Side-chain swaps in a minibinder against a phage gp6-like head-tail connector protein

The binder covers a mostly helical surface of the phage gp6-like head-tail connector protein, running from a patch rich in arginine and lysine, across a hydrophobic middle, to a loop and nearby aspartates. The binder has 65 residues and meets this surface with two helices. All structures here are computed, so every effect on binding is a prediction, not a measurement.

Target sequence: MLYEYEEMQFTDELLGKEVLPQHVERAEKALYAFAKRLGVLEGDIVRSYLVDELVQLYIYRFVCVDKAYALPGAYTRDGSTDDFYSKKLQYIDERITMCEKQITPEELTGDPTKYARYRTVEIFRG

Starting binder: HHLSAEERKQEFIRGVREFMANLREKIAIREERVRRYGGTPLAEFLIKAFKLSLETYDDILEIMQ

Folding the sequences together gives this model.
Amino acid sequence: MLYEYEEMQFTDELLGKEVLPQHVERAEKALYAFAKRLGVLEGDIVRSYLVDELVQLYIYRFVCVDKAYALPGAYTRDGSTDDFYSKKLQYIDERITMCEKQITPEELTGDPTKYARYRTVEIFRG
Amino acid sequence: HHLSAEERKQEFIRGVREFMANLREKIAIREERVRRYGGTPLAEFLIKAFKLSLETYDDILEIMQ
């Protein structure tokens, strides 16, 4: 386990207060799934600034989805409740896309030689 | 802290599956609204984002094997 809820700082002013331990646990598992798509074993993952940033974004994404959901039919004719979390989610998904593009097996493991044959430009999710 | 590691794992998996079931229901409700009344770009984005979350949860469950 790389990330513990009690040791993390959540700097987003709106979403940070909504983070629960389960969001952190889900986000670490999502990191493992991302690493697996790159051929990296979860036991080989080390923390870095970029990997920590990706996990923070995953945490906030889980919060947004949970909150967009938990609203009890608070859909108004103008869609105001959905619009708030939908816009946060759009921004977070853009940030996740950019962050995932920067993270290679070398970044995940801190070892430029361990997965040297891996070619990130040919990674597909089909 | 009285739960074993395996019991904690199974509790996590059960929670994820329960959440996925609820997410599928919410997607269906929102898709129904789009069919009846037409959608907006934000409503269609939210449906797509919820479906992506289902894919993420599927991937998580696969690695928990």

Each variant is made from, and compared with, the baseline, the best design so far. Swapped residues belong to the binder, and the residues they touch belong to the target.

The first variant is p.Phe50Asp/p.Leu52Ala. Phe50 rests on target Val65 and Ala68, while Leu52 only grazes Arg61. The pair is predicted to weaken binding greatly, and the starting design stays. No reliable complex emerges. Burying a carboxylate against a hydrophobic patch is the likely cost, though neither swap is tested alone.

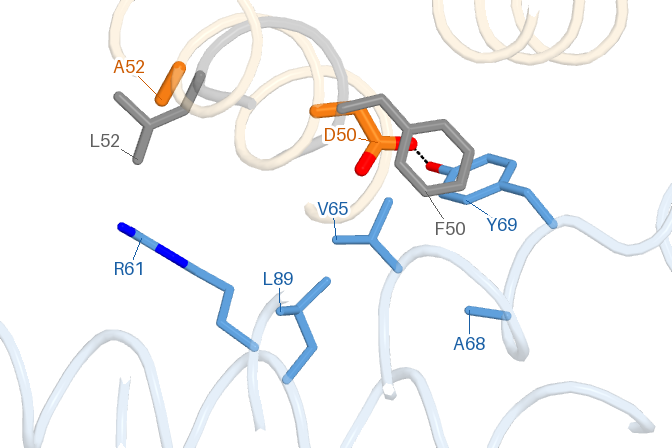
p.Phe50Asp/p.Leu52Ala near target Arg61, Val65 and Ala68, with old side chains gray, new ones orange and target residues blue. These views use one predicted model apiece and draw its polar contacts as dashes; the text follows the consensus of the predictions, so the two can differ.

In p.Phe19Thr/p.Tyr57Phe, the outgoing Phe19 lies against target Val65, Asp66 and Tyr69, and Tyr57 hydrogen-bonds to Arg26 while touching it and Phe62. Predicted binding is much stronger, making this the baseline. Thr19 now hydrogen-bonds to Arg26, and Phe57 keeps the ring contacts. Binder Lys26 gains a bond to the backbone of target Asp66, while binder Leu46 leaves Asp82. A smaller, polar residue at 19 may let the first helix settle better.

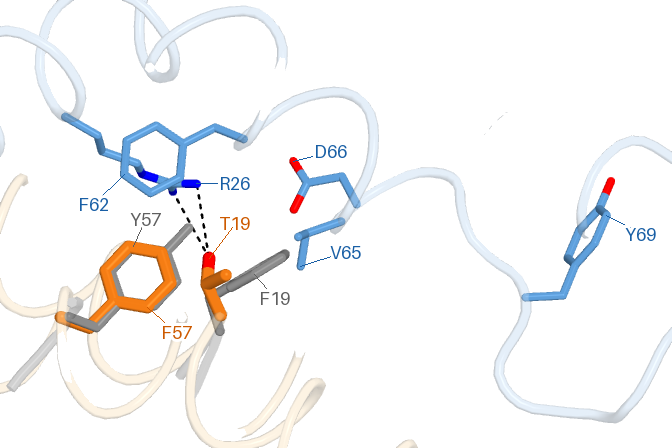
p.Phe19Thr/p.Tyr57Phe beside target Arg26, Phe62 and Tyr69.

Next, p.Leu23Gln/p.Met64Gly changes residues that touch target Val65 and Lys29, respectively. It is expected to hurt binding and is set aside. Gln23 still reaches Val65, but Gly64 holds no lasting contact. Lost packing, glycine's flexibility in a helix, or an amide beside valine could each contribute.

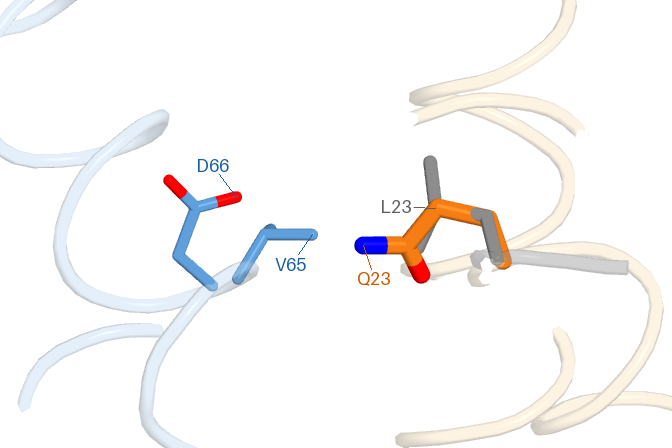
p.Leu23Gln near target Val65 and Asp66.

Variant p.Asn22Lys/p.Phe57Tyr replaces an asparagine with no stable partner and the ring lying on target Arg26 and Phe62. It is predicted to strengthen binding, and both swaps carry forward. Tyr57 recovers its hydrogen bond to Arg26, which binder Val16 now also touches, while Lys22 finds no stable partner. The hydroxyl plausibly helps, which would point to Thr19 as the source of the earlier gain.

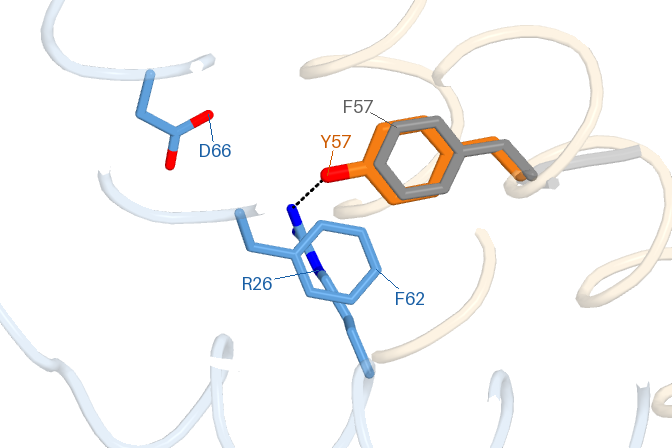
p.Phe57Tyr with target Arg26, Phe62 and Asp66.

In p.Val16Trp/p.Asp59Glu, Val16 starts against target Arg26, and Asp59 just brushes Ala33 and Arg37. Predicted binding is far weaker, so the baseline stands. The binder cannot be placed with confidence. Tryptophan may crowd the hydrogen bonds around Arg26, although the longer acid cannot be cleared of blame.

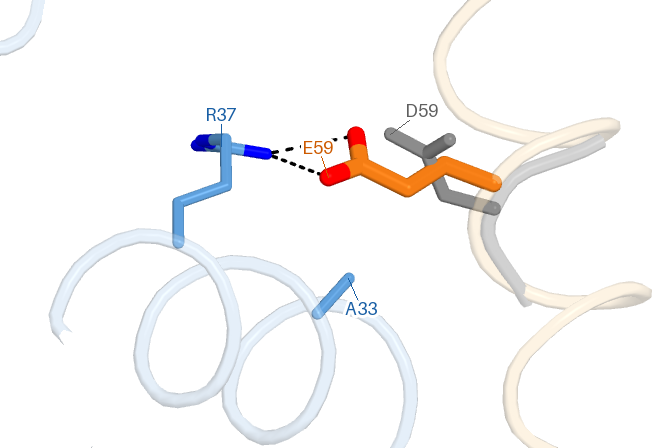
p.Asp59Glu near target Ala33 and Arg37.

Variant p.Phe45Tyr/p.Ala49Trp alters two neighbors of target Leu89. Phe45 also touches Gln90, and the Ala49 backbone hydrogen-bonds to Arg61. The pair is expected to hurt binding badly and is dropped. Tyr45 bonds to the Ser86 backbone, while Trp49 keeps Leu89 but loses the Arg61 bond. Binder Phe50 also parts from Val65, suggesting that bulk at 49 wedges the surfaces apart.

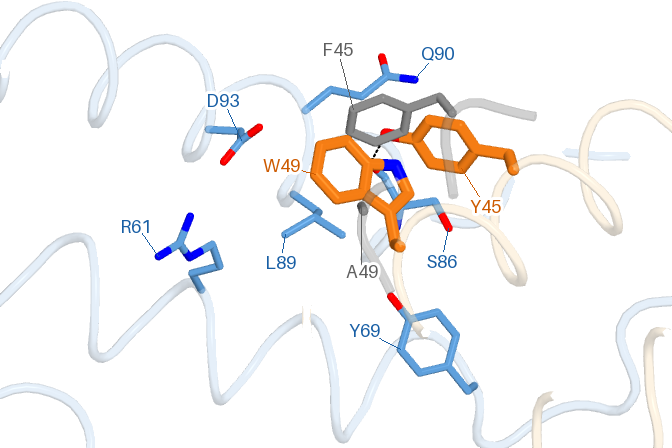
p.Phe45Tyr/p.Ala49Trp among target Arg61, Ser86, Leu89 and Gln90.

With p.Phe12Arg/p.Tyr57Val, the swaps fall on a ring covering target Glu25, Arg26 and Lys29 and on the tyrosine engaging Arg26 and Phe62. Binding is predicted to weaken sharply, and neither is kept. No dependable arrangement appears. Arginine probably meets repulsion in this basic patch, and valine supplies neither ring nor hydroxyl.

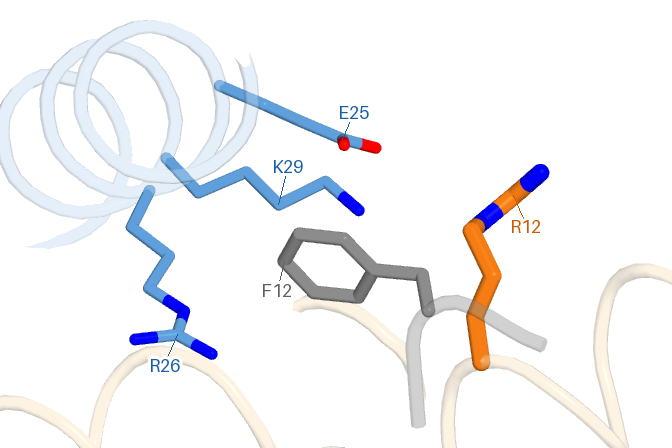
p.Phe12Arg facing target Glu25, Arg26 and Lys29.

In p.Lys26Ala/p.Phe45Tyr, binder Lys26 initially touches target Tyr69 and bonds to the Val65 backbone, while Phe45 sits on Leu89 and Gln90. This variant is expected to help binding and becomes the baseline. Tyr45 keeps that packing and adds a hydrogen bond to Asp93. Ala26 scarcely reaches Tyr69, but binder Thr19 and Leu23 now meet that ring. Either swap could supply the gain, and Trp49 now looks the likelier cause of the earlier setback with Tyr45.

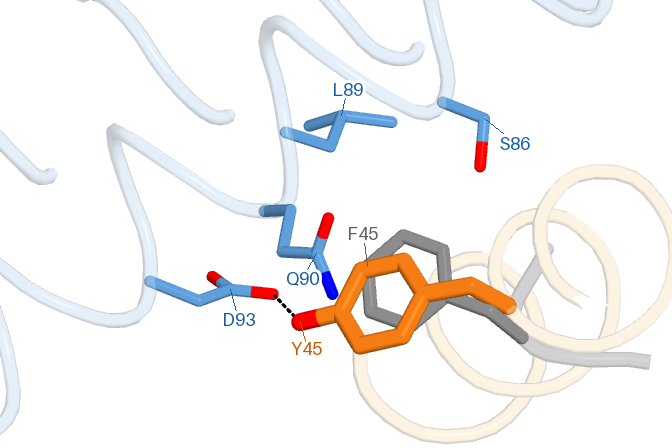
p.Phe45Tyr beside target Leu89, Gln90 and Asp93.

Variant p.Val16Ile/p.Leu42Asp changes a valine now only skimming target Arg26 and a leucine lying across Asp83, Ser86 and Lys87. Predicted binding is about the same, and the baseline stays. Ile16 packs against Arg26. Asp42 gains a hydrogen bond to Ser86 and a salt bridge with Lys87, perhaps offset by repulsion from nearby Asp83.

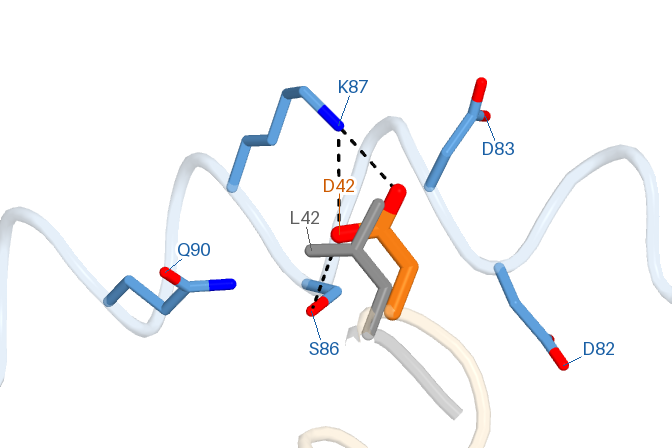
p.Leu42Asp near target Asp83, Ser86 and Lys87.

In p.Arg30Phe/p.Ile60Val, the original Arg30 forms a salt bridge with target Asp82 and bonds to the Ala68 backbone, and Ile60 touches Lys29 and Ala30. The variant is predicted to weaken binding and is not kept. Val60 retains its partners, but Phe30 has none, and binder Arg33 also loses its bridge to Asp82. The broken charge network is the likely cause.

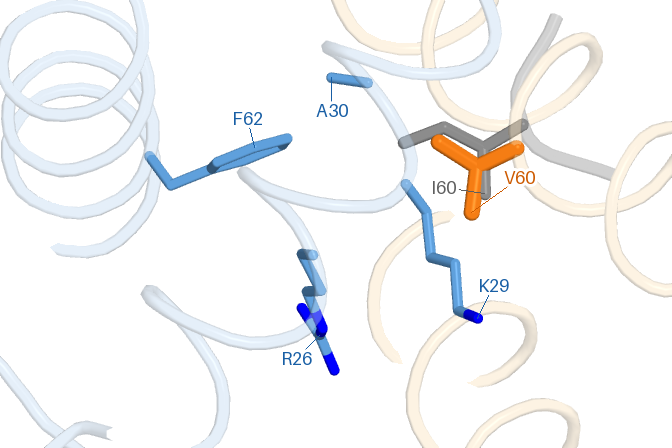
p.Ile60Val against target Lys29 and Ala30.

Next comes p.Thr56Trp/p.Ile63Asp. Thr56 lightly contacts target Ala30 and Phe62, and Ile63 leans on Lys29 and Tyr32. Expected binding is essentially unchanged, so neither is adopted. Trp56 spreads over Ala30, Tyr58, Arg61, Phe62 and Ile96, and Asp63 pairs with Lys36. These gains may be cancelled by losing the isoleucine's packing and the bridge from binder Asp59 to Arg37.

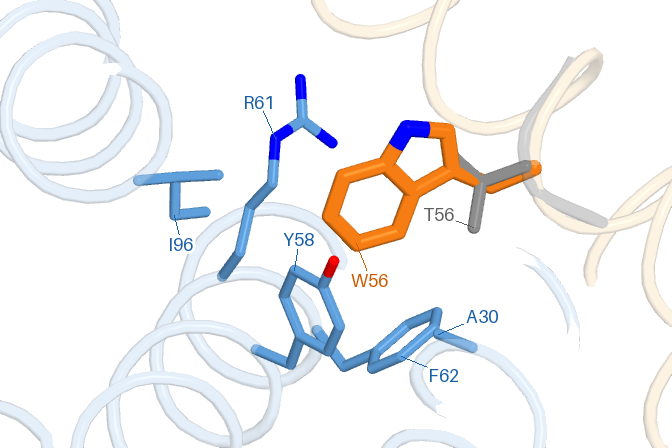
p.Thr56Trp among target Ala30, Tyr58, Arg61, Phe62 and Ile96.

Variant p.Thr19Ser/p.Arg30Asp replaces the threonine engaging target Arg26 and Tyr69 and the arginine engaging Ala68 and Asp82. Predicted binding is weaker, leaving the baseline in place. Ser19 keeps the Arg26 bond but loses Tyr69, and Asp30 touches only Tyr75. Binder Arg33 again parts from Asp82, consistent with that region preferring a positive charge at 30.

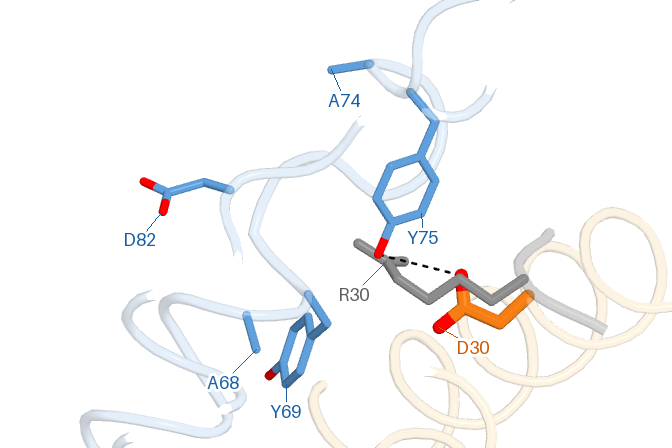
p.Arg30Asp near target Ala68, Tyr75 and Asp82.

In p.Phe12Tyr/p.Arg30Val, that same arginine, bonded to target Ala68 and Asp82, changes along with the ring over Glu25, Arg26 and Lys29. This is expected to hurt binding severely and is set aside. Tyr12 retains only Arg26, Val30 hardly reaches Pro72, and the Asp82 salt bridges disappear. Disturbing both ends of the interface may explain the size of the drop.

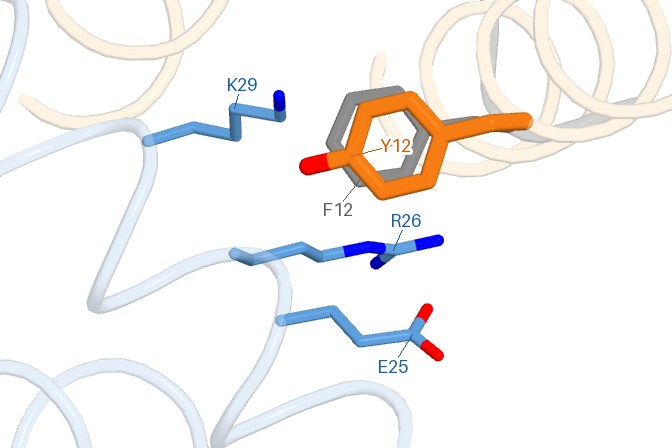
p.Phe12Tyr beside target Glu25, Arg26 and Lys29.

Variant p.Leu46Met/p.Glu55Gln swaps a leucine on target Asp82 and Ser86 and a glutamate without a lasting contact. Predicted binding holds level, and the baseline remains. Met46 additionally reaches Ala68, Tyr85 and Leu89, while Gln55 stays unengaged. Losing the backbone bond to Ser86, and binder Ala49's contact with Leu89, may balance the wider packing.

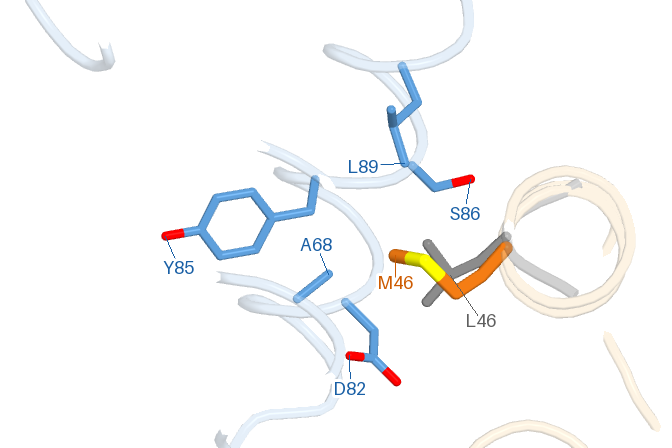
p.Leu46Met among target Ala68, Asp82, Tyr85, Ser86 and Leu89.

In p.Ser53Leu/p.Ile60Gln, Ser53 begins hydrogen-bonded to target Arg61, and Ile60 rests on Lys29 and Ala30. The pair is predicted to weaken binding greatly and is dropped. With no trustworthy complex, the cause is uncertain. Leucine cannot make serine's hydrogen bond and may not fit, while glutamine brings a polar group into a nonpolar contact.

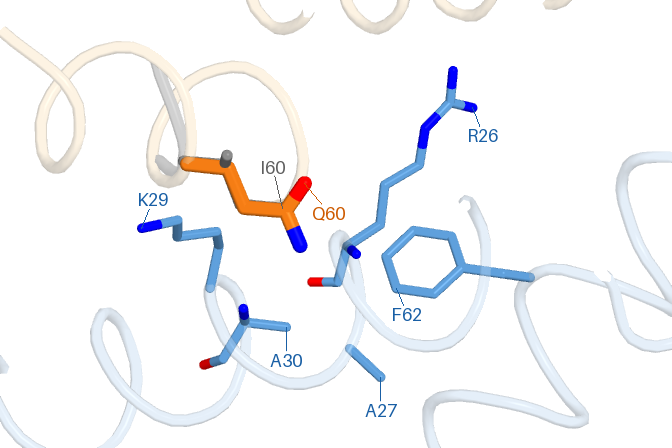
p.Ile60Gln, laid onto the baseline's pose, near target Lys29, Ala30 and Phe62.

Variant p.Val16Ile/p.Ile63Val lengthens the side chain grazing target Arg26 and shortens the one on Lys29 and Tyr32. No clear change in binding is predicted, so the baseline is retained. Ile16 settles against Arg26, and Val63 touches Tyr32 and Ala33. Both sites appear to tolerate modest changes in size.

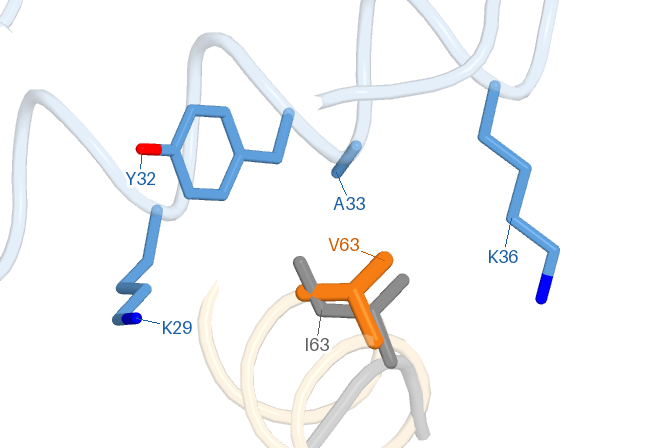
p.Ile63Val near target Lys29, Tyr32 and Ala33.

In p.Val16Ile/p.Leu42Glu, the valine near target Arg26 changes with the leucine spanning Asp83, Ser86 and Lys87. Predicted binding is again similar, and neither swap is kept. Ile16 meets Arg26, while Glu42 touches Asp83 and Lys87 and keeps the backbone bond to Ser86. As with aspartate, attraction to Lys87 and repulsion from Asp83 may roughly cancel.

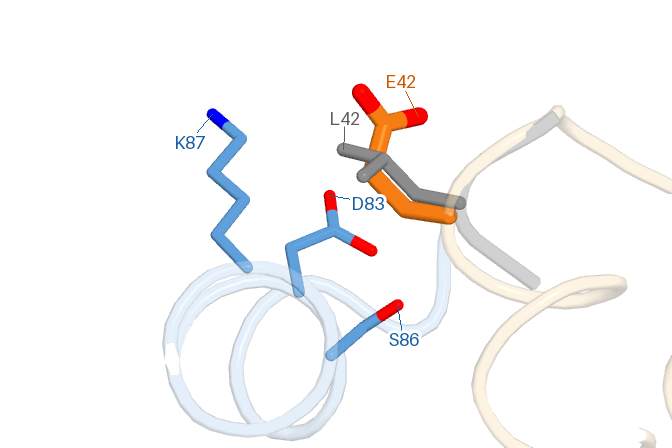
p.Leu42Glu beside target Asp83, Ser86 and Lys87.

The best design overall carries p.Phe19Thr/p.Asn22Lys/p.Lys26Ala/p.Phe45Tyr. Its interface is modelled with confidence, and its predicted binding is much stronger than that of the start.

Final binder: HHLSAEERKQEFIRGVRETMAKLREAIAIREERVRRYGGTPLAEYLIKAFKLSLETYDDILEIMQ

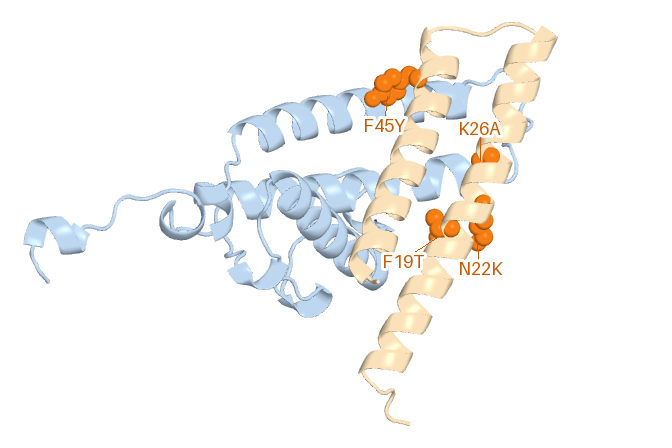
The final complex, with the target pale blue, the binder pale orange and side chains that differ from the start as orange spheres.

At the target's basic patch, the predictions favor surrounding Arg26 with a phenylalanine at binder position 12 and hydrogen-bonding hydroxyls from Thr19 and Tyr57, with nonpolar residues at 60 and 64 along target Lys29. In the middle, they favor binder Phe50 on target Val65, Ala68 and Tyr69, and small residues, Ala49 and Ser53, beside target Arg61. At the acidic end, they favor binder Arg30 and Arg33 paired with target Asp82. Binder Tyr45, reaching target Asp93, is favored in combination with Ala26.

Because swaps come in pairs, these individual preferences are inferences. The predictions disfavor variants that put charge at binder positions 12 or 50, place tryptophan at 16 or 49, enlarge Ser53, or remove Arg30. Positions 42, 46, 56 and 63 appear more permissive, but new contacts there bring no clear gain in predicted binding.